The target was an antitoxin from Bifidobacterium, possibly a single domain of it, with the sequence: MSGTIHADRRYRDETNLLRLVEHLEHAFADASQVDSADALESDRRLFNSVAMEMLQAQESARRLSDEFLSSAPALPWKELRGLRNIIVHQYDEIESHALYESATANVKSLLEQLRPYVATIEDE

The starting binder was a nanobody (VHH) with the sequence: EVQLVESGGGLVQAGDSLRLSCTASGRTSSNYPVAWFRQAPGKEREFVSVIMRSRGFTDYADSVRGRFSISADSAKNTVYLQMNSLKPEDTAVYYCAVGRIGRLLGYLYPDEYAHWGQGTQVTVSS

This is the structural model for those sequences.
Amino acid sequence: MSGTIHADRRYRDETNLLRLVEHLEHAFADASQVDSADALESDRRLFNSVAMEMLQAQESARRLSDEFLSSAPALPWKELRGLRNIIVHQYDEIESHALYESATANVKSLLEQLRPYVATIEDE
Amino acid sequence: EVQLVESGGGLVQAGDSLRLSCTASGRTSSNYPVAWFRQAPGKEREFVSVIMRSRGFTDYADSVRGRFSISADSAKNTVYLQMNSLKPEDTAVYYCAVGRIGRLLGYLYPDEYAHWGQGTQVTVSS
């Protein structure tokens, strides 16, 4: 049924949004344990954790439907879905300064913008 | 039910230090953020600091960064706010709060916190 297909898409979009937020929170918390991109690069475990969480956040954002993206046009979807291009350089190398800035200041701002959308899901 | 009791407030001089304590009398989880907020007369309640032990995460408002330090003693179910180099503008009622959900989403905002203490007055004279 058409209504069932739309309900399934909404459920998948809500699931992917919650996963997106979770990965962003993990990346932000881990990156915030150090004071600089150089300090992050020097801590291999933190660097790898932040990188993986940011890439998983990007994947969760890519799985959101076009219908959901259209319902939230104020959010920076282009930047979020393009996060891999910001972080990963030639030869699939991760640039530590881009990763650190993305995971700290940018994610903090994005989480603030995502809050009302997540609140709607949790109220249901 | 979680009940929170703040202590350690008082009247001090500018430049002095104080240590606030927030003791929980119910079950709490290291997965929930615990924050300090403050409210000066005629102002809105504002974020001061947060700790989430399961993530090793702390944060501070810019106005207190470098002067205040948040920590926890899980054996005592207590969160501390060490306030150094106090200024008259730090004068406020200080509240501790426990997050509504076990996530960092919205940790800066009072409406994301479900349990609040009664508050402790901090007054800093010049």

The site was a helical surface combining nonpolar target residues, such as V21, F28, L111 and V118, with charged ones, including E25, K108, R115 and E122. The nanobody met it through its CDR2 and CDR3 loops. All structures and binding outcomes described here were predicted by computation, and none was measured. Residues are numbered sequentially along each chain, not by an antibody scheme. Each mutant was made from, and compared with, the current lead, initially the starting nanobody.

## Mutant 1: positions 59 and 103

The changes were D to Y at position 59 and R to Q at position 103. The original residues formed salt bridges with target K108 and E122, respectively. Predicted affinity decreased sharply, and the nanobody could not be placed reliably. Losing both charge pairs at once was a plausible cause.

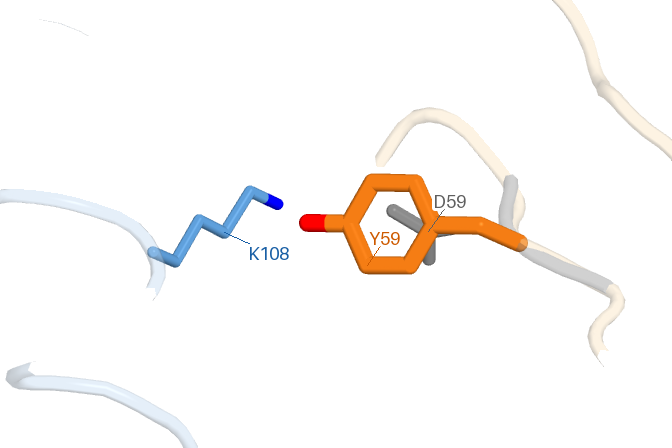
D to Y at position 59, overlaid on the lead's pose, with the old side chain gray, the new one orange and target K108 blue. Here and below, any dashes link polar atoms that lie close in one sampled model; the text follows the consensus of the predictions, so the two can differ.

## Mutant 2: positions 56 and 57

In CDR2, G to S at position 56 accompanied F to V at position 57. G56 grazed target Q33, while F57 lay against target F28, A29 and S32. The pair was computed to be highly unfavorable, with no dependable binding geometry. Valine may have been too short to cover the surface beneath the ring.

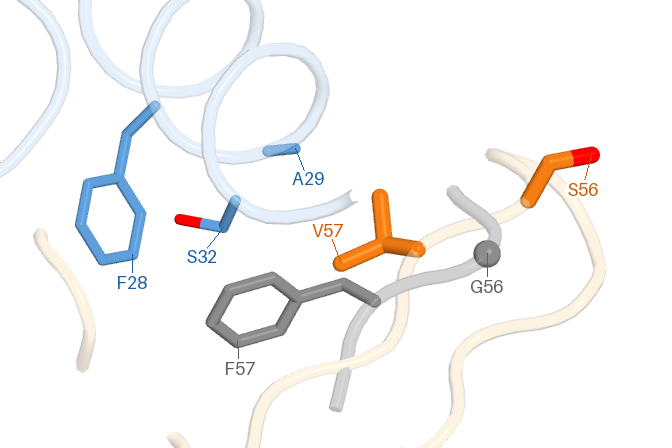
F to V at position 57 and G to S at position 56, with target F28, A29 and S32.

## Mutant 3: positions 107 and 111

This mutant carried Y to F at position 107 and D to T at position 111. Y107 rested on target F28, and D111 paired with target R115. The changes were predicted to weaken binding greatly. No credible complex emerged to show whether the missing hydroxyl or the missing charge mattered more.

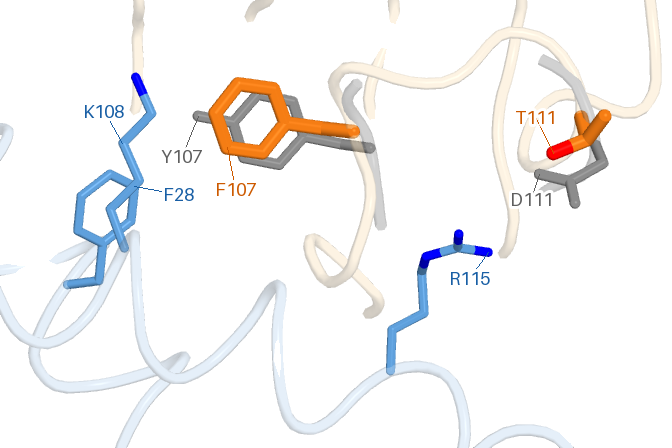
Y to F at position 107 and D to T at position 111, with target F28, K108 and R115.

## Mutant 4: positions 107 and 111

The same partners of target F28 and R115 were changed differently, Y to L at position 107 and D to Y at position 111. This was predicted to be severely damaging, and the binding mode was unresolved. Leucine perhaps substituted poorly for an aromatic ring, although the salt bridge was also removed.

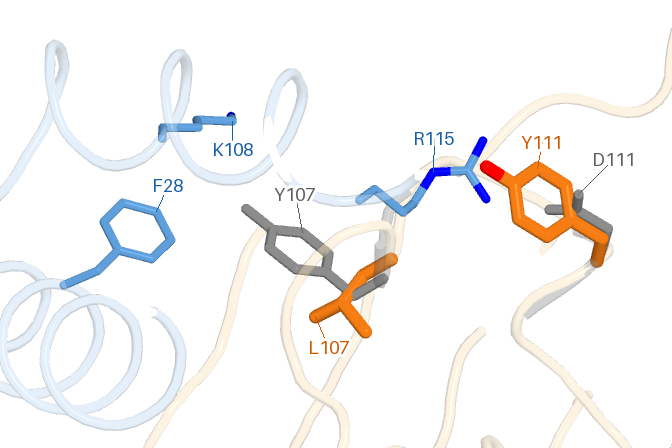
Y to L at position 107 and D to Y at position 111, with target F28, K108 and R115.

## Mutant 5: positions 59 and 104

D to N at position 59 neutralized the partner of target K108. L to N at position 104 replaced a residue that lay against target E25 and made a backbone hydrogen bond to it. Predicted affinity decreased steeply, leaving no trustworthy model. Asparagine offers neither aspartate's charge nor leucine's nonpolar surface, and either loss could have contributed.

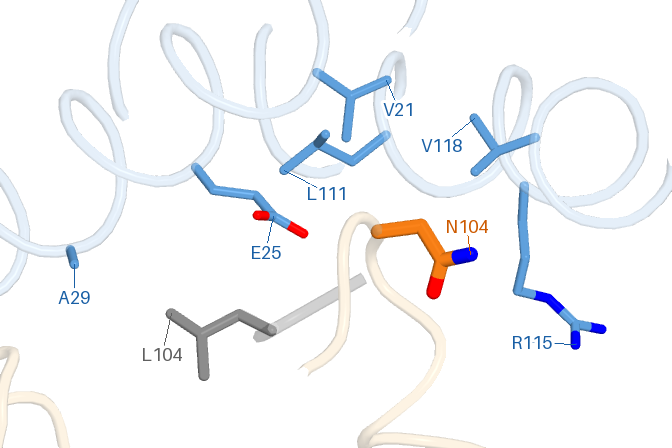
L to N at position 104, with target residues including V21, E25 and A29.

## Mutant 6: positions 104 and 105

L to K at position 104 came with L to Y at position 105. Both leucines made backbone hydrogen bonds to target E25, and L105 nestled among target V21, L111, R115 and V118. The combination was predicted to be very harmful, and no clear orientation was found. Adding charge and bulk side by side may have disturbed the loop's fit.

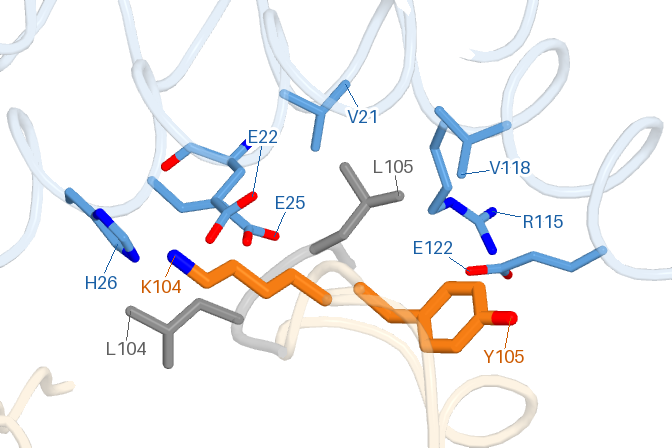
L to K at position 104 and L to Y at position 105, with target V21, E25, R115 and V118.

## Mutant 7: positions 104 and 105

The changes were L to N at position 104, beside target E25, and L to F at position 105, on the nonpolar patch. They were computed to be strongly unfavorable, with no reliable complex. As the asparagine had also appeared in mutant 5, suspicion fell on the loss of L104, though phenylalanine could not be cleared.

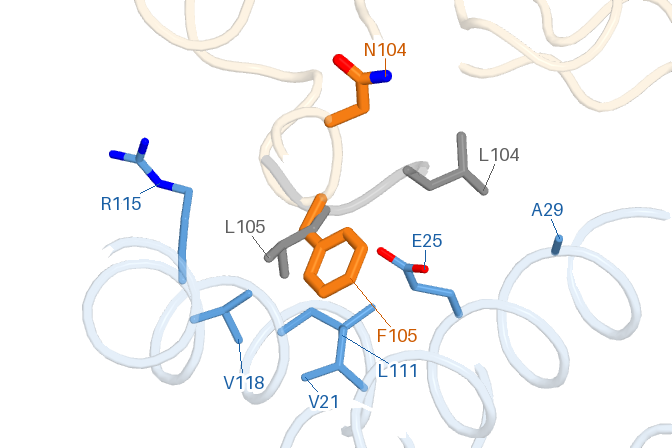
L to N at position 104 and L to F at position 105, with target V21, E25, L111 and V118.

## Mutant 8: positions 56 and 105

G to S at position 56 was paired with L to M at position 105. The glycine only brushed target Q33, whereas the leucine contacted target V21, L111, R115 and V118. Predicted affinity increased, and this mutant became the current lead.

S56 settled against Q33, while M105 kept the leucine's contacts and also reached target L114. Either gain in packing might have helped. The result also pointed to valine as the likelier problem in mutant 2, which shared the serine.

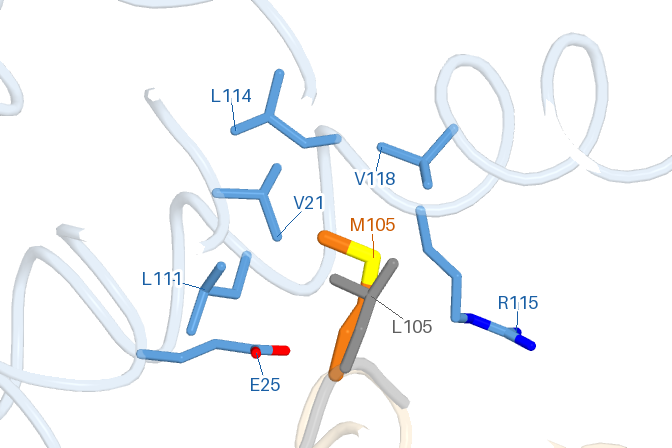
L to M at position 105, with target V21, L111, L114, R115 and V118.

## Mutant 9: positions 55 and 104

Here R to I at position 55 joined L to T at position 104. R55 lay against target H26 and hydrogen-bonded to it, and L104 touched target E25. The changes were predicted to weaken binding drastically, and placement became uncertain. Both replacements branch close to the backbone and may have lacked the necessary reach.

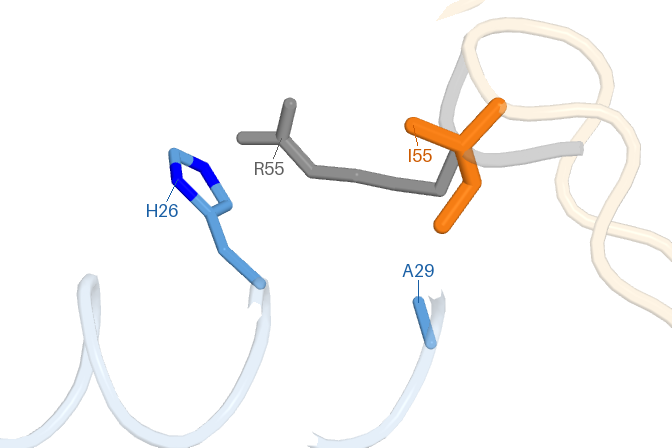
R to I at position 55, with target H26 and A29.

## Mutant 10: positions 55 and 103

Two arginines were exchanged, R to N at position 55 and R to Y at position 103. The first engaged target H26, and the second touched target E25 and bridged to E122. This was predicted to be highly damaging, with no convincing complex. Removing positive charge near an acidic surface may have contributed.

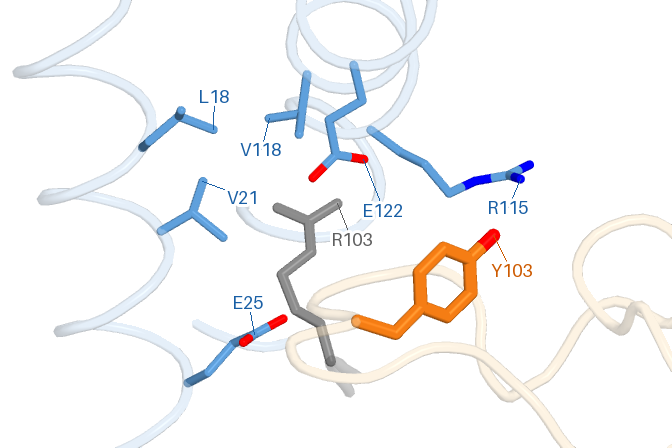
R to Y at position 103, with target residues including V21, E25 and E122.

## Mutant 11: positions 55 and 106

R to S at position 55 shortened the partner of target H26, and G to W at position 106 enlarged a residue that scarcely met target R115. Predicted affinity decreased greatly, and no arrangement was well supported. Tryptophan might have crowded the loop, or serine might have left H26 uncovered.

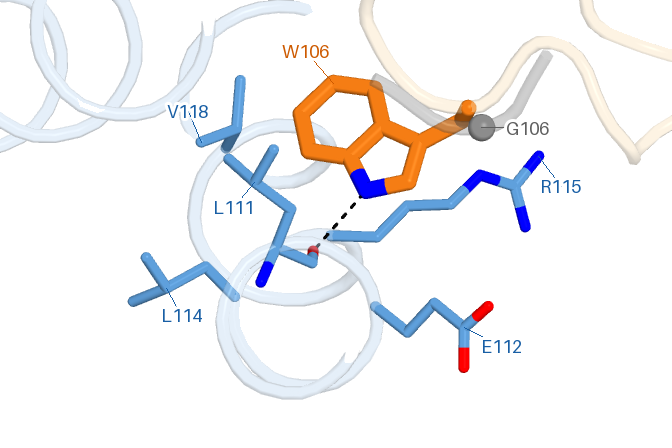
G to W at position 106, with target L111, E112, L114, R115 and V118.

## Mutant 12: positions 58 and 108

The changes were T to R at position 58 and L to E at position 108. T58 had no consistent target contact, and L108 only skimmed target K108 and E112. The pair was predicted to be advantageous, and both were carried forward in the current lead.

E108 formed a salt bridge with target K108, which probably outweighed its proximity to the like-charged target E112. R58 found no steady partner, although an indirect contribution remained possible.

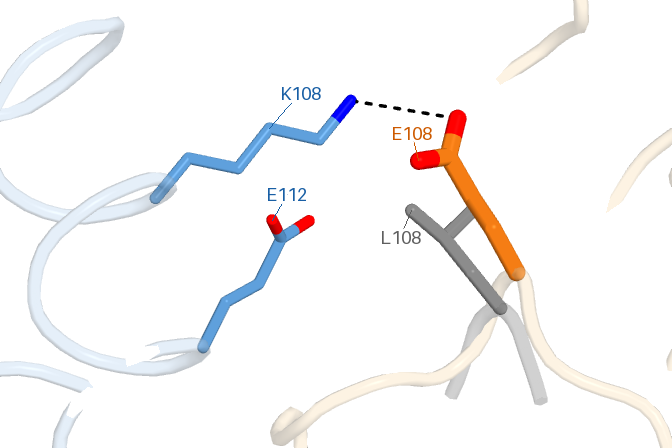
L to E at position 108, with target K108 and E112.

## Mutant 13: positions 103 and 104

R to I at position 103 was combined with L to K at position 104. In the current lead, R103 touched target V21 and bridged to both E25 and E122, while L104 lay on E25. The mutant was computed to be very unfavorable and could not be positioned with confidence. A neighboring lysine apparently could not stand in for the arginine.

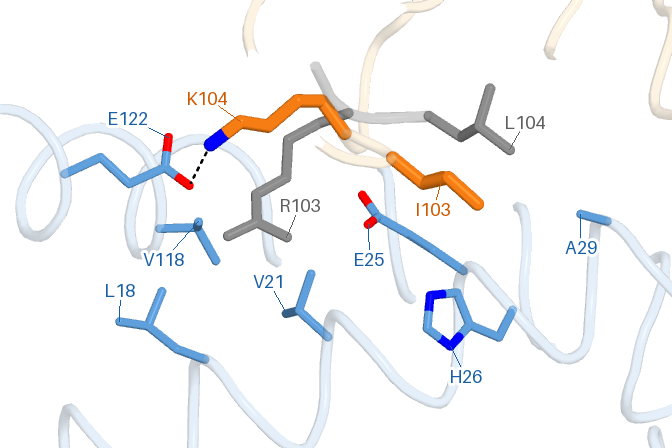
R to I at position 103 and L to K at position 104, with target V21, E25 and E122.

## Mutant 14: positions 105 and 111

This mutant carried M to Y at position 105 and D to Y at position 111. M105 covered the nonpolar patch, and D111 paired with target R115. The changes were predicted to be tolerated, with binding about the same, and the current lead was retained.

Y105 contacted target L111, E112 and R115, while Y111 hardly reached R115. Binder L104 gained target F28 and A29, and G106 made a backbone hydrogen bond to target E112. Binder R55, R103 and Y107 lost their packing against H26, E25 and F28, respectively. These shifts may have balanced out, and they suggested that neither tyrosine alone need explain mutants 4 and 6.

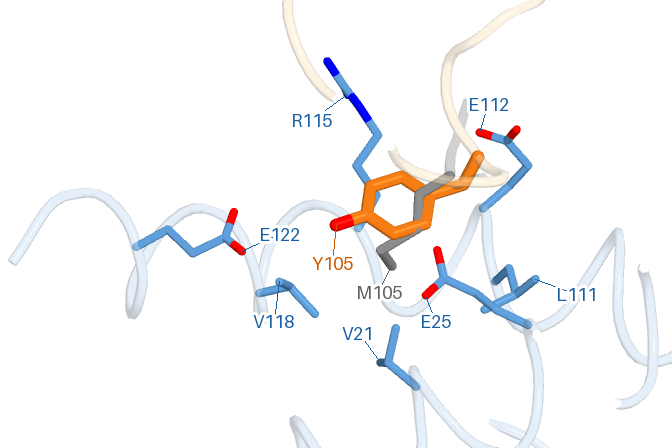
M to Y at position 105, with target residues including V21, L111, E112 and R115.

## Mutant 15: positions 103 and 104

R to Y at position 103 and L to H at position 104 placed rings where the current lead touched target V21, E25 and E122. They were predicted to be severely harmful, and the complex was poorly defined. Lost salt bridges, compounded by replacement of the leucine, were a possible explanation.

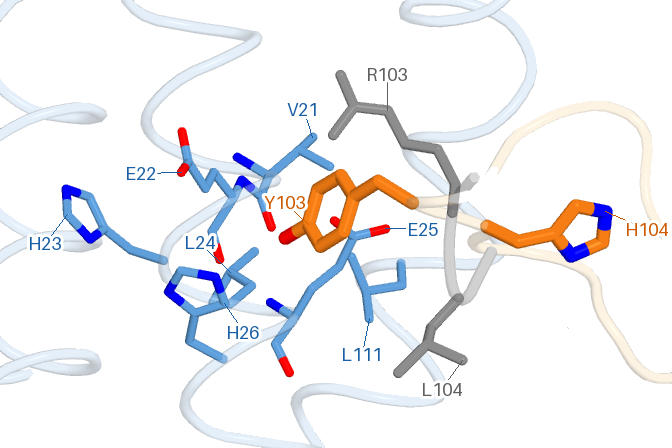
R to Y at position 103 and L to H at position 104, with target V21, E22, E25 and H26.

## Mutant 16: positions 103 and 111

R to Y at position 103 came with D to E at position 111. R103 had bridged to target E25 and E122, and D111 to target R115. Predicted affinity decreased, so the current lead stood.

Y103 lay against target V21, E25, V118 and E122 and hydrogen-bonded to E122, but E111 made no lasting contact. Binder R55 gained a salt bridge to target E22, and Y107 met target K108, which lost its bridge to D59. The new contacts apparently did not repay the lost charge pairs. The milder decline than in mutant 15 was consistent with a role for L104.

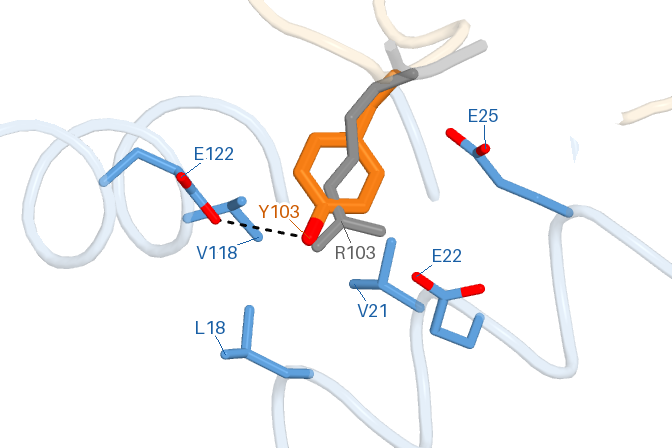
R to Y at position 103, with target V21, E25, V118 and E122.

## Mutant 17: positions 55 and 105

The changes were R to Y at position 55 and M to I at position 105. R55 touched target H26 and A29, hydrogen-bonding to the former, and M105 contacted target V21, L111, L114, R115 and V118. The pair was predicted to strengthen binding, and the mutant became the current lead.

Y55 kept the packing without the hydrogen bond, while I105 kept the methionine's contacts and restored a backbone hydrogen bond to target E25. Binder R100 gained a salt bridge to target E122, although D59 lost its bridge to K108 and R103 its packing on E25. Less flexible side chains may have seated the loops better, but neither change could be credited alone.

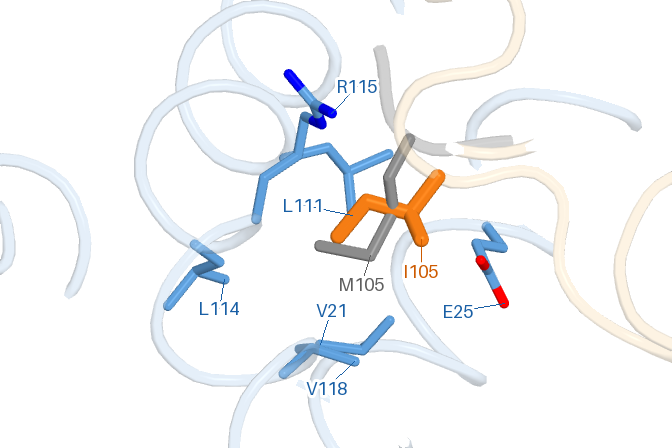
M to I at position 105, with target V21, E25, L111, L114, R115 and V118.

## Mutant 18: positions 105 and 111

I to N at position 105 altered the residue on the nonpolar patch, and D to Y at position 111 removed a salt bridge to target R115. Predicted affinity decreased sharply, with no dependable structure. Because Y111 had been tolerated in mutant 14, a polar amide on the nonpolar patch was the likelier cause.

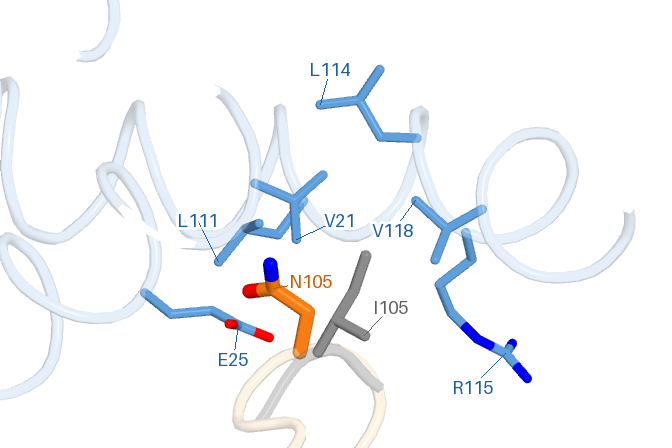
I to N at position 105, with target V21, L111, L114 and V118.

## The resulting design and the target's preferences

Mutant 17 was the best design overall, with the sequence: EVQLVESGGGLVQAGDSLRLSCTASGRTSSNYPVAWFRQAPGKEREFVSVIMRSYSFRDYADSVRGRFSISADSAKNTVYLQMNSLKPEDTAVYYCAVGRIGRLIGYEYPDEYAHWGQGTQVTVSS

It carried Y55, S56, R58, I105 and E108 in place of the starting residues. Its predicted binding was far better than that of the starting nanobody, although the interface was modelled with only moderate confidence.

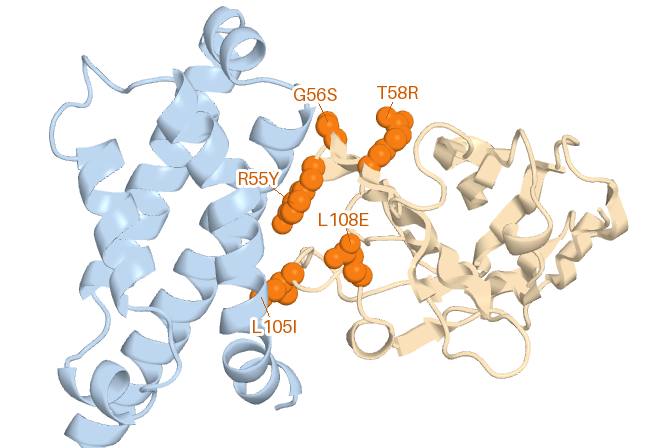
The final complex, with the target pale blue, the binder pale orange and side chains that differ from the start as orange spheres.

The predictions favored a hydrophobic side chain at binder position 105, isoleucine in the best design, against target V21, L111, L114 and V118. Around it they favored complementary charges: R103 toward target E25 and E122, R100 toward E122, E108 toward target K108, and binder D111 and E112 toward target R115, where binder Y109 also packed. Binder Y55, F57 and Y107 provided aromatic cover for target H26, F28 and A29, with a small S56 beside Q33.

The predictions disfavored asparagine at position 105, valine at 57 and tryptophan at 106, and every mutant that replaced R103, L104 or Y107 fared worse. The salt bridges of D59 and D111 appeared dispensable when other contacts compensated. Since all changes came in pairs, these preferences for individual positions remained inferences.